Side-chain changes in a nanobody against a NO VEIN C-terminal domain protein

A surface that mixes aliphatic side chains with charged groups requires a binder to cover the nonpolar patches without leaving buried charges unpaired. This was the problem posed by a site on the Protein NO VEIN C-terminal domain-containing protein from Morganellaceae, against which a series of nanobody variants was ranked. All structures and binding effects were computed, not measured.

Target sequence: MNNIKKKGYHREHIYPNESFVQESIEKHFISKGFDIENKPNVDLSCVHPESRESWMIEAKGQSKSIGVDFKTAIGQIIFRMDNDDYKYGIAVPNTKQYLAQINKVPDLVIERLRLVFFVVSEDGSVSTLN

Starting nanobody: QGQLVESGGGLVQPGGSLRLSCADAGSLFALYYMGWYRQAPGKERELVARISSTGNTKYADFVKGRFTISRDNAKSTLYLQMNSLKPEDTAMYYCAKVNVALKDGSGDYWGQGTRVTVSA

Predicted structure:
């Protein structure tokens, strides 16, 4: 597959938009040795070739409706939780609005779902909250 | 990787007390799930206590009311108050960010730790 069109979208990757968050979380996992998987309808699916550690991650960026977008991301990831060997996460930008949304998720839900939140900063660095 | 710095360990007699501290220089401390882990010589690391971002705590069975985990989000600091110490509590104690993606909730960070020695 020719990736020339992907290079043409670098200007669209402006923090804190979703494409910046997506690119940042992809680079984060690639830097840890993961291979990206081609799975439809998921923002990031990746697997480490040695440990077989596997992730599915939904990415959201800044929008006019952050509360709705955050709840949508949770719904999207829950529907993918059909494989106990995968780990599941949601990546969002480091903004007050998204951090407030994360803080509203009950501890019981986070622990029962084993749901991981990733926060992406303007420099592209990724922090794993839990 | 954020840096977690443990302190407050030392030598103490059985029945004594120590307060461990863990400072986090990062700006997101209030959102992290945090934990204390320990490792005695020749043994695997084990969870001592953990605390959620909203303050919910869980303790290992061996703690049985002797230790108290707490956090001060304004100071980005995690604490472990250890009372009624026993020789069996002798170990390196580690502060860690909890990783809920692991089924047992293991920590992500294993710094240098702080040594606790309980002996007469």
């Amino acid at each position: 597959m020719n990736n020339i069109k992907k290079k043409g979208y670098h200007r669209e990757h402006i923090y804190p938009n979703e494409s910046f968050v997506q690119e940042s979380i992809e680079k984060h996992f690639i830097s840890k040795g993961f291979d990206i998987e081609n799975k439809p309808n998921v923002d990031l699916s990746c697997v480490h070739p040695e440990s077989r550690e596997s992730w599915m991650i939904e990415a959201k960026g800044q929008s006019k409706s952050i509360g709705v977008d955050f709840k949508t991301a949770i719904g999207q990831i829950i529907f993918r939780m059909d494989n106990d060997d995968y780990k599941y996460g949601i990546a969002v930008p480091n903004t007050k609005q998204y951090l407030a949304q994360i803080n509203k998720v009950p501890d019981l839900v986070i622990e029962r779902l084993r749901l991981v939140f990733f926060v992406v900063s303007e420099d592209g660095s990724v922090s794993t909250l839990n | 990787q954020g840096q977690l710095v443990e302190s407050g360990g030392g030598l103490v007699q059985p029945g004594g007390s120590l307060r461990l501290s863990c400072a986090d220089a990062g700006s997101l401390f209030a959102l992290y799930y945090m934990g204390w882990y320990r490792q005695a010589p020749g043994k695997e690391r084990e969870l001592v206590a953990r605390i959620s971002s909203t303050g919910n705590t869980k303790y290992a069975d061996f703690v049985k009311g002797r230790f108290t985990i707490s956090r001060d989000n304004a100071k980005s600091t995690l604490y472990l108050q250890m009372n009624s110490l026993k020789p069996e509590d002798t170990a390196m104690y580690y502060c860690a960010k909890v990783n809920v993606a692991l089924k047992d909730g293991s920590g992500d960070y294993w710094g240098q730790g702080t040594r606790v020695t309980v002996s007469a």

Residues were numbered sequentially along each chain, not by an antibody scheme. Each trial changed the parent sequence, meaning the best nanobody up to that point.

Trial 1. Asparagine was put in place of Val98, a CDR3 residue that only grazed target Asn130. The change was predicted to hurt binding and was dropped. No reliable pose emerged, and so marginal a contact did not explain the loss.

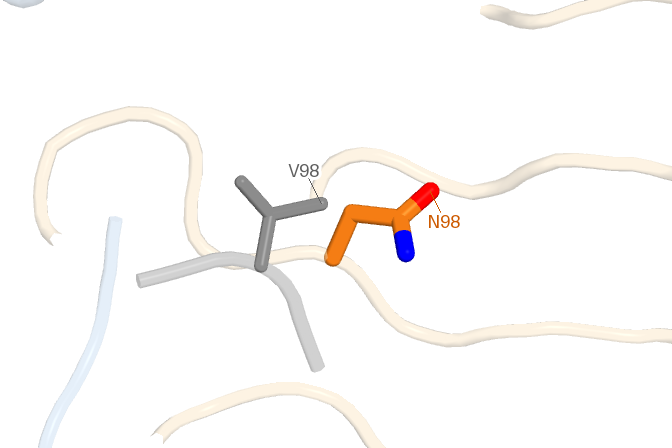
Asparagine (orange) in place of Val98 (gray), with no target residues, which are blue in close-ups, near enough to be drawn. Here and below, any dashes link polar atoms that lie close in one sampled model; the discussion ignores those that don't recur across predictions.

Trial 2. Aspartate was put in place of Ala101 in CDR3, whose backbone hydrogen-bonded to target Arg114. The prediction classed the change as affinity-reducing, and alanine stayed. The variant could not be placed with confidence, but a larger, charged side chain may have been hard to accommodate so near the target.

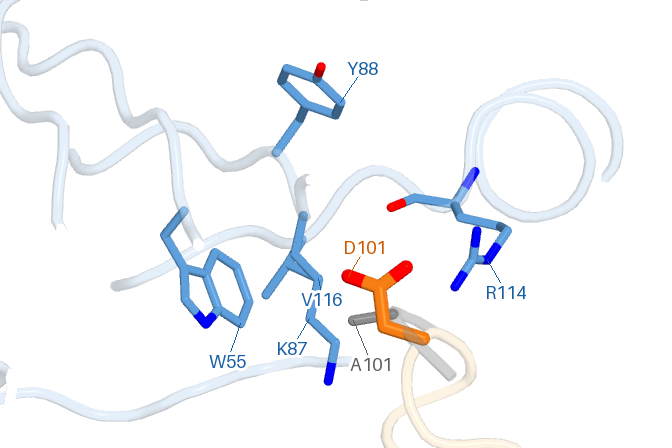
Aspartate in place of Ala101, laid onto the parent pose, with target Trp55, Lys87, Arg114 and Val116.

Trial 3. The variant had aspartate in place of Leu28, serine in place of Val98 and asparagine in place of Val100. Leu28 in CDR1 had rested on target Val119, while Val98 brushed target Asn130 and Val100 hydrogen-bonded to it, backbone to backbone. Engineered into the parent sequence, the changes loosened predicted binding and were discarded. No dependable pose resulted. Losing nonpolar side chains was a plausible cause, though no single change could be blamed.

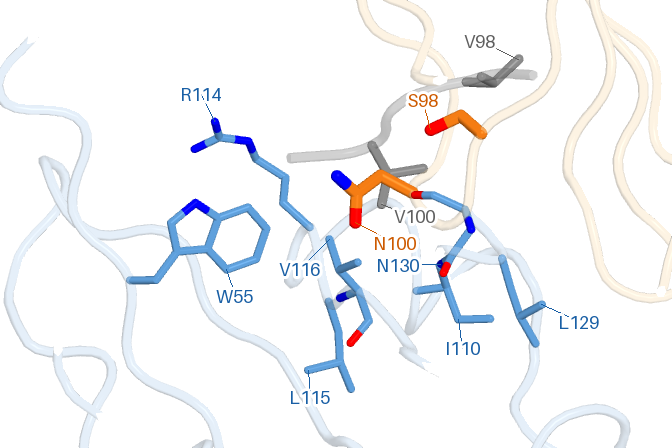
Asparagine in place of Val100 and serine in place of Val98, laid onto the parent pose, with target Ile110, Arg114, Leu129 and Asn130.

Trial 4. Tyrosine was put in place of Leu31 in CDR1, which lay against target Leu99, Asn103 and Leu129. With this change, binding was expected to increase greatly, and the variant became the parent sequence. Tyr31 met the same residues, while binder Leu28 moved from target Val119 to Leu99. The larger ring probably covered the two target leucines more fully, with a polar edge compatible with the asparagine.

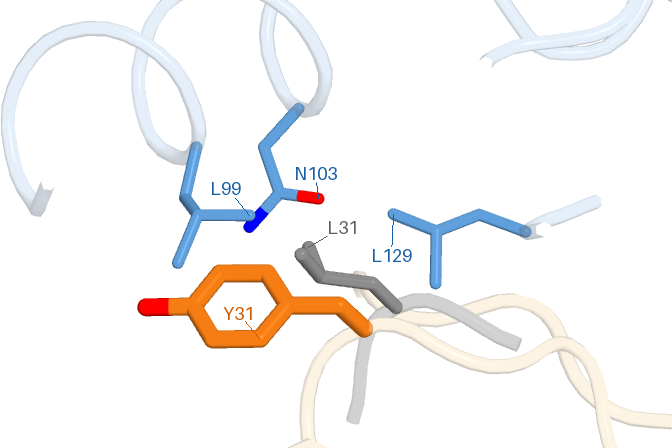
Tyrosine in place of Leu31, with target Leu99, Asn103 and Leu129.

Trial 5. Proline was put in place of Val100, which touched target Glu111 and shared a backbone hydrogen bond with target Asn130. This was predicted to hurt binding badly, so valine was kept. The complex could not be modelled reliably. Proline lacks an amide hydrogen and restricts the backbone, either of which could have disrupted that pairing.

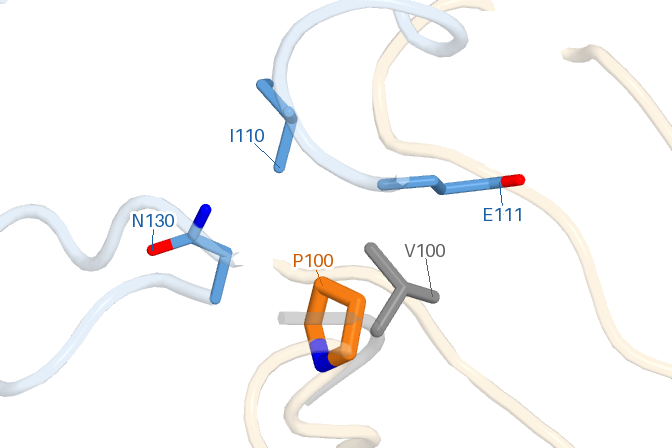
Proline in place of Val100, with target Ile110, Glu111 and Asn130.

Trial 6. Arginine was put in place of Tyr31, whose ring covered target Leu99, Asn103 and Leu129. The change was computed to be strongly affinity-reducing, and tyrosine remained. No trustworthy pose was obtained, but a flexible, charged side chain presumably suited this largely nonpolar patch less than leucine or tyrosine did.

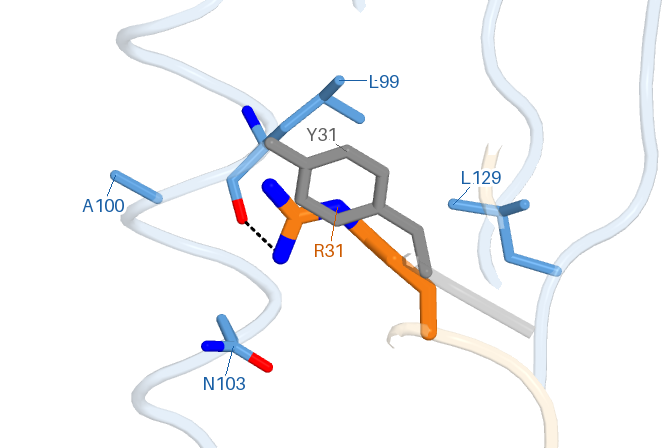
Arginine in place of Tyr31, with target Leu99, Ala100, Asn103 and Leu129.

Trial 7. CDR3 received asparagine in place of Val100, serine in place of Ala101 and serine in place of Asp104. Val100 had touched target Glu111, Ala101 had lain against target Arg114, Leu115 and Val116, and both had made backbone hydrogen bonds with target Asn130. Asp104 had formed a salt bridge with target Lys87. Built into the parent sequence, the set loosened modelled binding and was not kept. The pose shifted: Asn100 still bonded to target Asn130, Ser101 met target Trp55 and Phe118, and Ser104 had no lasting partner. The lost salt bridge or the rearranged loop may have been responsible, but the effects could not be separated.

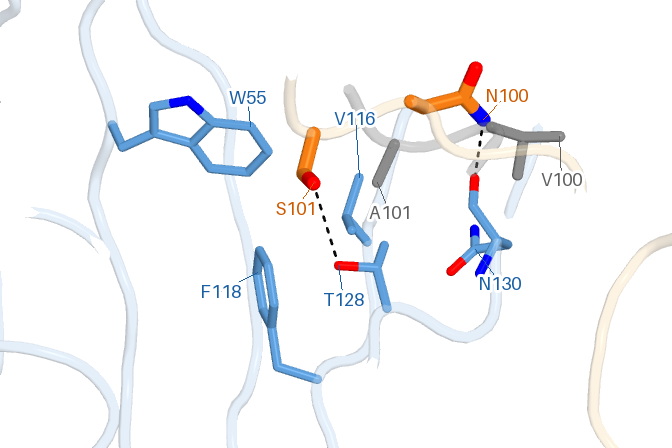
Serine in place of Ala101 and asparagine in place of Val100, with the parent laid onto the new pose beside target Trp55, Phe118 and Asn130.

Trial 8. Tyrosine was put in place of Leu102 in CDR3, which contacted target Trp55, Lys87 and Val116. Binding was expected to increase relative to the parent sequence, and the change was carried forward. Tyr102 lay against target Glu53 and Lys87, hydrogen-bonded to that glutamate, and reached target Arg114 through a backbone hydrogen bond. Among other adjustments, binder Tyr33 gained a backbone bond with target Leu129, while binder Asn99 lost its bond there. A flat ring probably fitted well along the glutamate and lysine side chains.

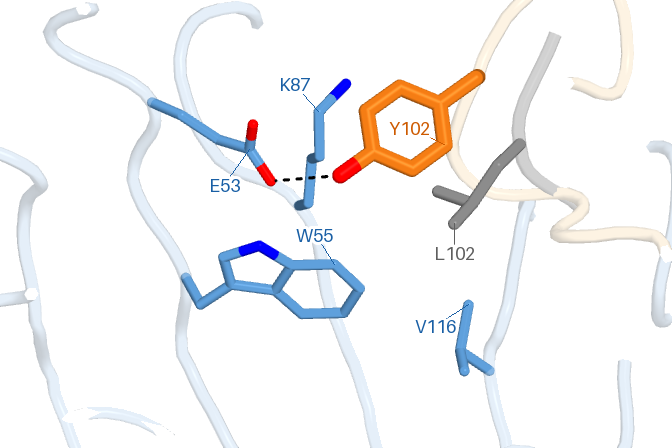
Tyrosine in place of Leu102, with target Glu53, Trp55, Lys87 and Val116.

Trial 9. Glutamate was put in place of Tyr102, which engaged target Glu53, Lys87 and Arg114. It was predicted to hurt binding and was set aside. Glu102 formed a salt bridge with target Lys87 but lost the other contacts. The ion pair apparently did not make up for the ring's packing, and target Glu53 may have repelled the new charge.

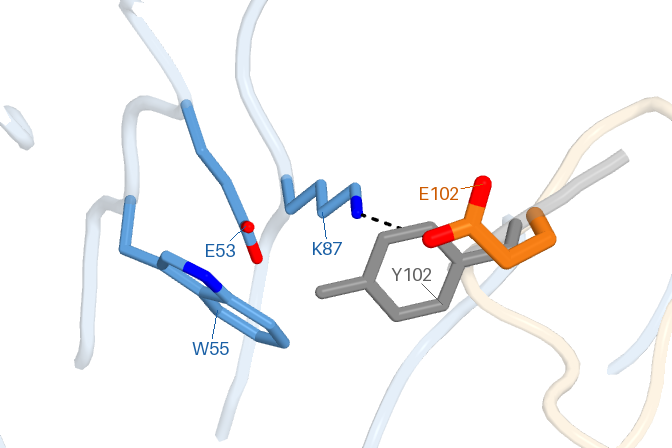
Glutamate in place of Tyr102, with target Glu53, Trp55 and Lys87.

Trial 10. Asparagine was put in place of Ala101, which now sat against target Trp55 and Lys87, with a backbone hydrogen bond to the latter. The prediction marked the change as strongly affinity-reducing, so alanine was retained. Asn101 kept only the packing against the lysine, which binder Tyr102 no longer touched, and binder Val100 left target Ile110. Like aspartate, asparagine may have been too large or too polar for the loop to seat closely.

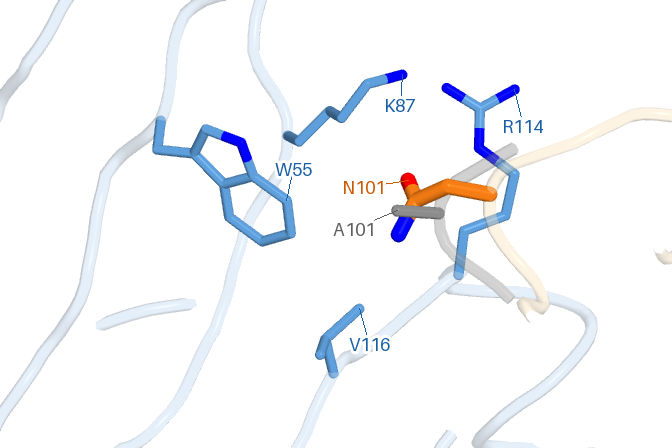
Asparagine in place of Ala101, with target Trp55, Lys87, Arg114 and Val116.

Trial 11. Serine alone was put in place of Val98, which made only glancing contact with target Leu129 and Asn130. Introduced into the parent sequence, it greatly loosened predicted binding and was rejected. The pose was uncertain, and direct contacts again offered no explanation. Since asparagine also fared poorly, valine may have supported the shape of CDR3.

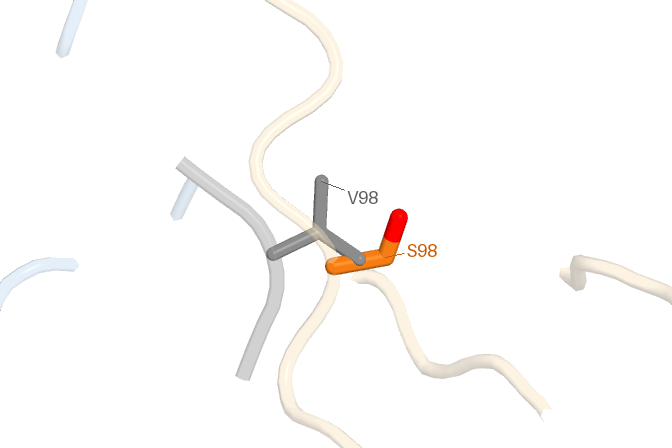
Serine in place of Val98, with no target residue near enough to be drawn.

Trial 12. The variant had tryptophan in place of Tyr33, phenylalanine in place of Tyr102 and tyrosine in place of Asp108. Tyr33 in CDR1 had touched target Ile110 and Asn130 and hydrogen-bonded to target Asp107 and the Leu129 backbone. Tyr102 had engaged target Glu53, Lys87 and Arg114, whereas Asp108 in CDR3 had no stable target partner. With these changes, binding was expected to increase, and the variant became the parent sequence. Trp33 kept the backbone bond and spread across target Asp107, Ile110, Glu111 and Asn130. Phe102 lay against target Glu53, Trp55 and Lys87, and Tyr108 made no persistent contact. Broader aromatic packing may have outweighed the lost hydroxyl bonds, although no change was tested alone.

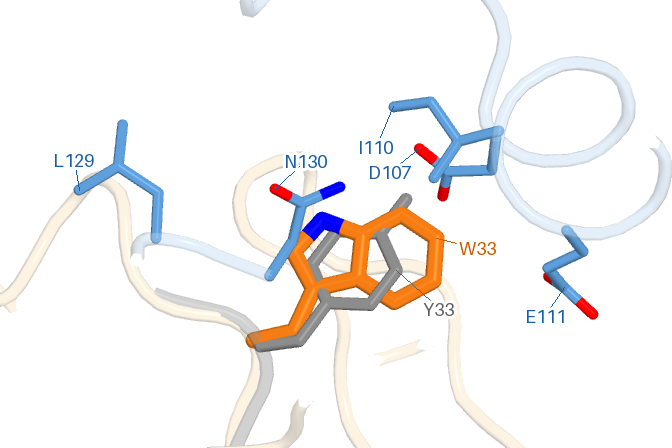
Tryptophan in place of Tyr33, with target Asp107, Ile110, Glu111, Leu129 and Asn130.

Trial 13. The variant had leucine in place of Tyr32, tyrosine in place of Trp33 and proline in place of Ala101. Tyr32 had rested on target Thr128 and Leu129, Trp33 had spanned from the target helix at Ile110 to Asn130, and Ala101 had adjoined target Trp55 and Lys87. The combination was predicted to hurt binding severely and was dropped. No credible pose was found. Reduced aromatic surface in CDR1 or a constrained CDR3 backbone could have contributed.

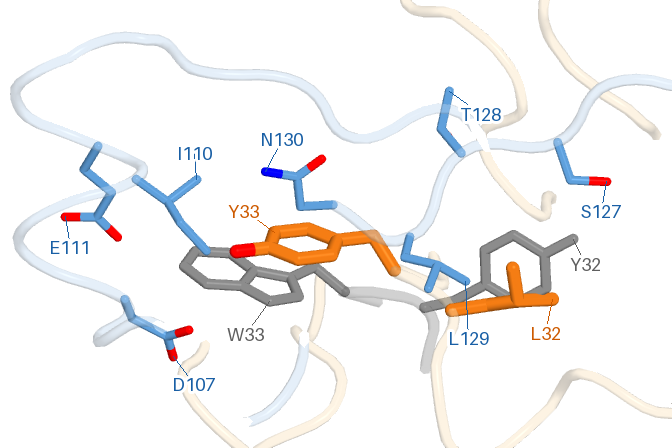
Tyrosine in place of Trp33 and leucine in place of Tyr32, with target Asp107, Ile110, Thr128, Leu129 and Asn130.

Trial 14. The variant had aspartate in place of Tyr31, leucine in place of Trp33 and threonine in place of Ser53. The two rings had covered the patches around target Leu99 and Ile110, respectively, and Ser53 in CDR2 had hydrogen-bonded to target Asn103. The set was computed to be strongly affinity-reducing and was not adopted. Its binding mode was unresolved. A charge at position 31 may have been unfavorable, as with arginine, but the other changes could also have mattered.

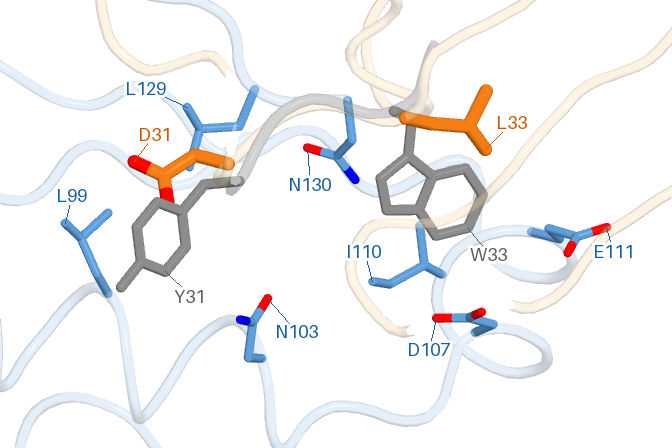
Leucine in place of Trp33 and aspartate in place of Tyr31, laid onto the parent pose, with target Leu99, Asn103, Asp107, Ile110 and Leu129.

Trial 15. Arginine was put in place of Trp33, which covered target Asp107, Ile110, Glu111 and Asn130 and paired with the backbone of target Leu129. Engineered into the parent sequence, it sharply loosened predicted binding, so tryptophan stayed. Arg33 formed a salt bridge with target Asp107 and still touched Asn130, but lost the remaining contacts. Binder Ser52 and Thr54 also lost their hydrogen bonds to that aspartate, suggesting that arginine competed with CDR2 while covering less nonpolar surface.

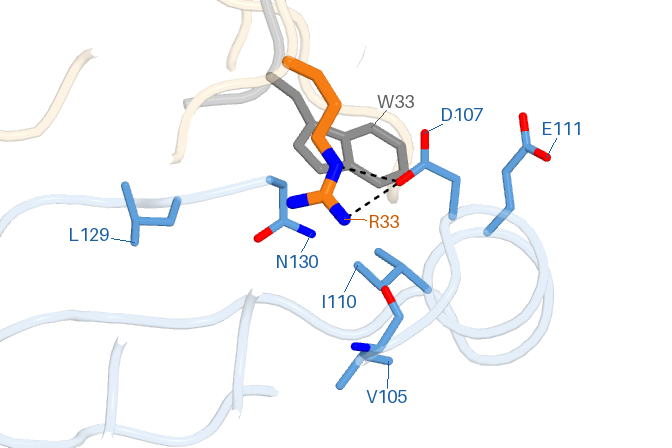
Arginine in place of Trp33, with target Asp107, Ile110, Glu111, Leu129 and Asn130.

The best design overall came from trial 12 and differed from the start by Tyr31, Trp33, Phe102 and Tyr108. Its interface was modelled with confidence, and its predicted binding ranked far above that of the starting nanobody.

Final sequence: QGQLVESGGGLVQPGGSLRLSCADAGSLFAYYWMGWYRQAPGKERELVARISSTGNTKYADFVKGRFTISRDNAKSTLYLQMNSLKPEDTAMYYCAKVNVAFKDGSGYYWGQGTRVTVSA

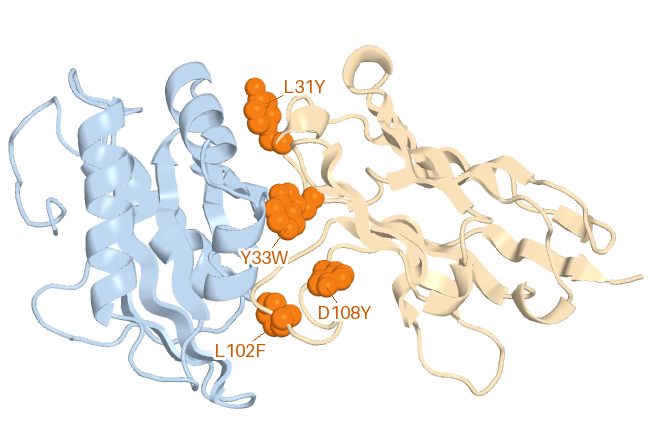
The final complex, with the target pale blue, the nanobody pale orange and side chains that differ from the start as orange spheres.

The predictions favored aromatic side chains at three binder positions: tyrosine at 31 over target Leu99, Asn103 and Leu129, a ring at 33 over target Ile110 and Asn130, and a ring at 102 along target Glu53 and Lys87. Trp33 and Phe102 were preferred to tyrosines only as a set with Tyr108. In CDR3, they favored valine at 98, valine at 100 with its backbone paired to target Asn130, and a small alanine at 101. CDR2 supplied polar partners in the final model, with Ser52, Thr54 and Asn56 bonded to target Asp107, Ser53 to target Asn103 and Arg50 to target Glu111, though none was varied alone. The predictions disfavored polar residues at 98 and 101, proline at 100, and charges in place of the three rings, even where a salt bridge formed.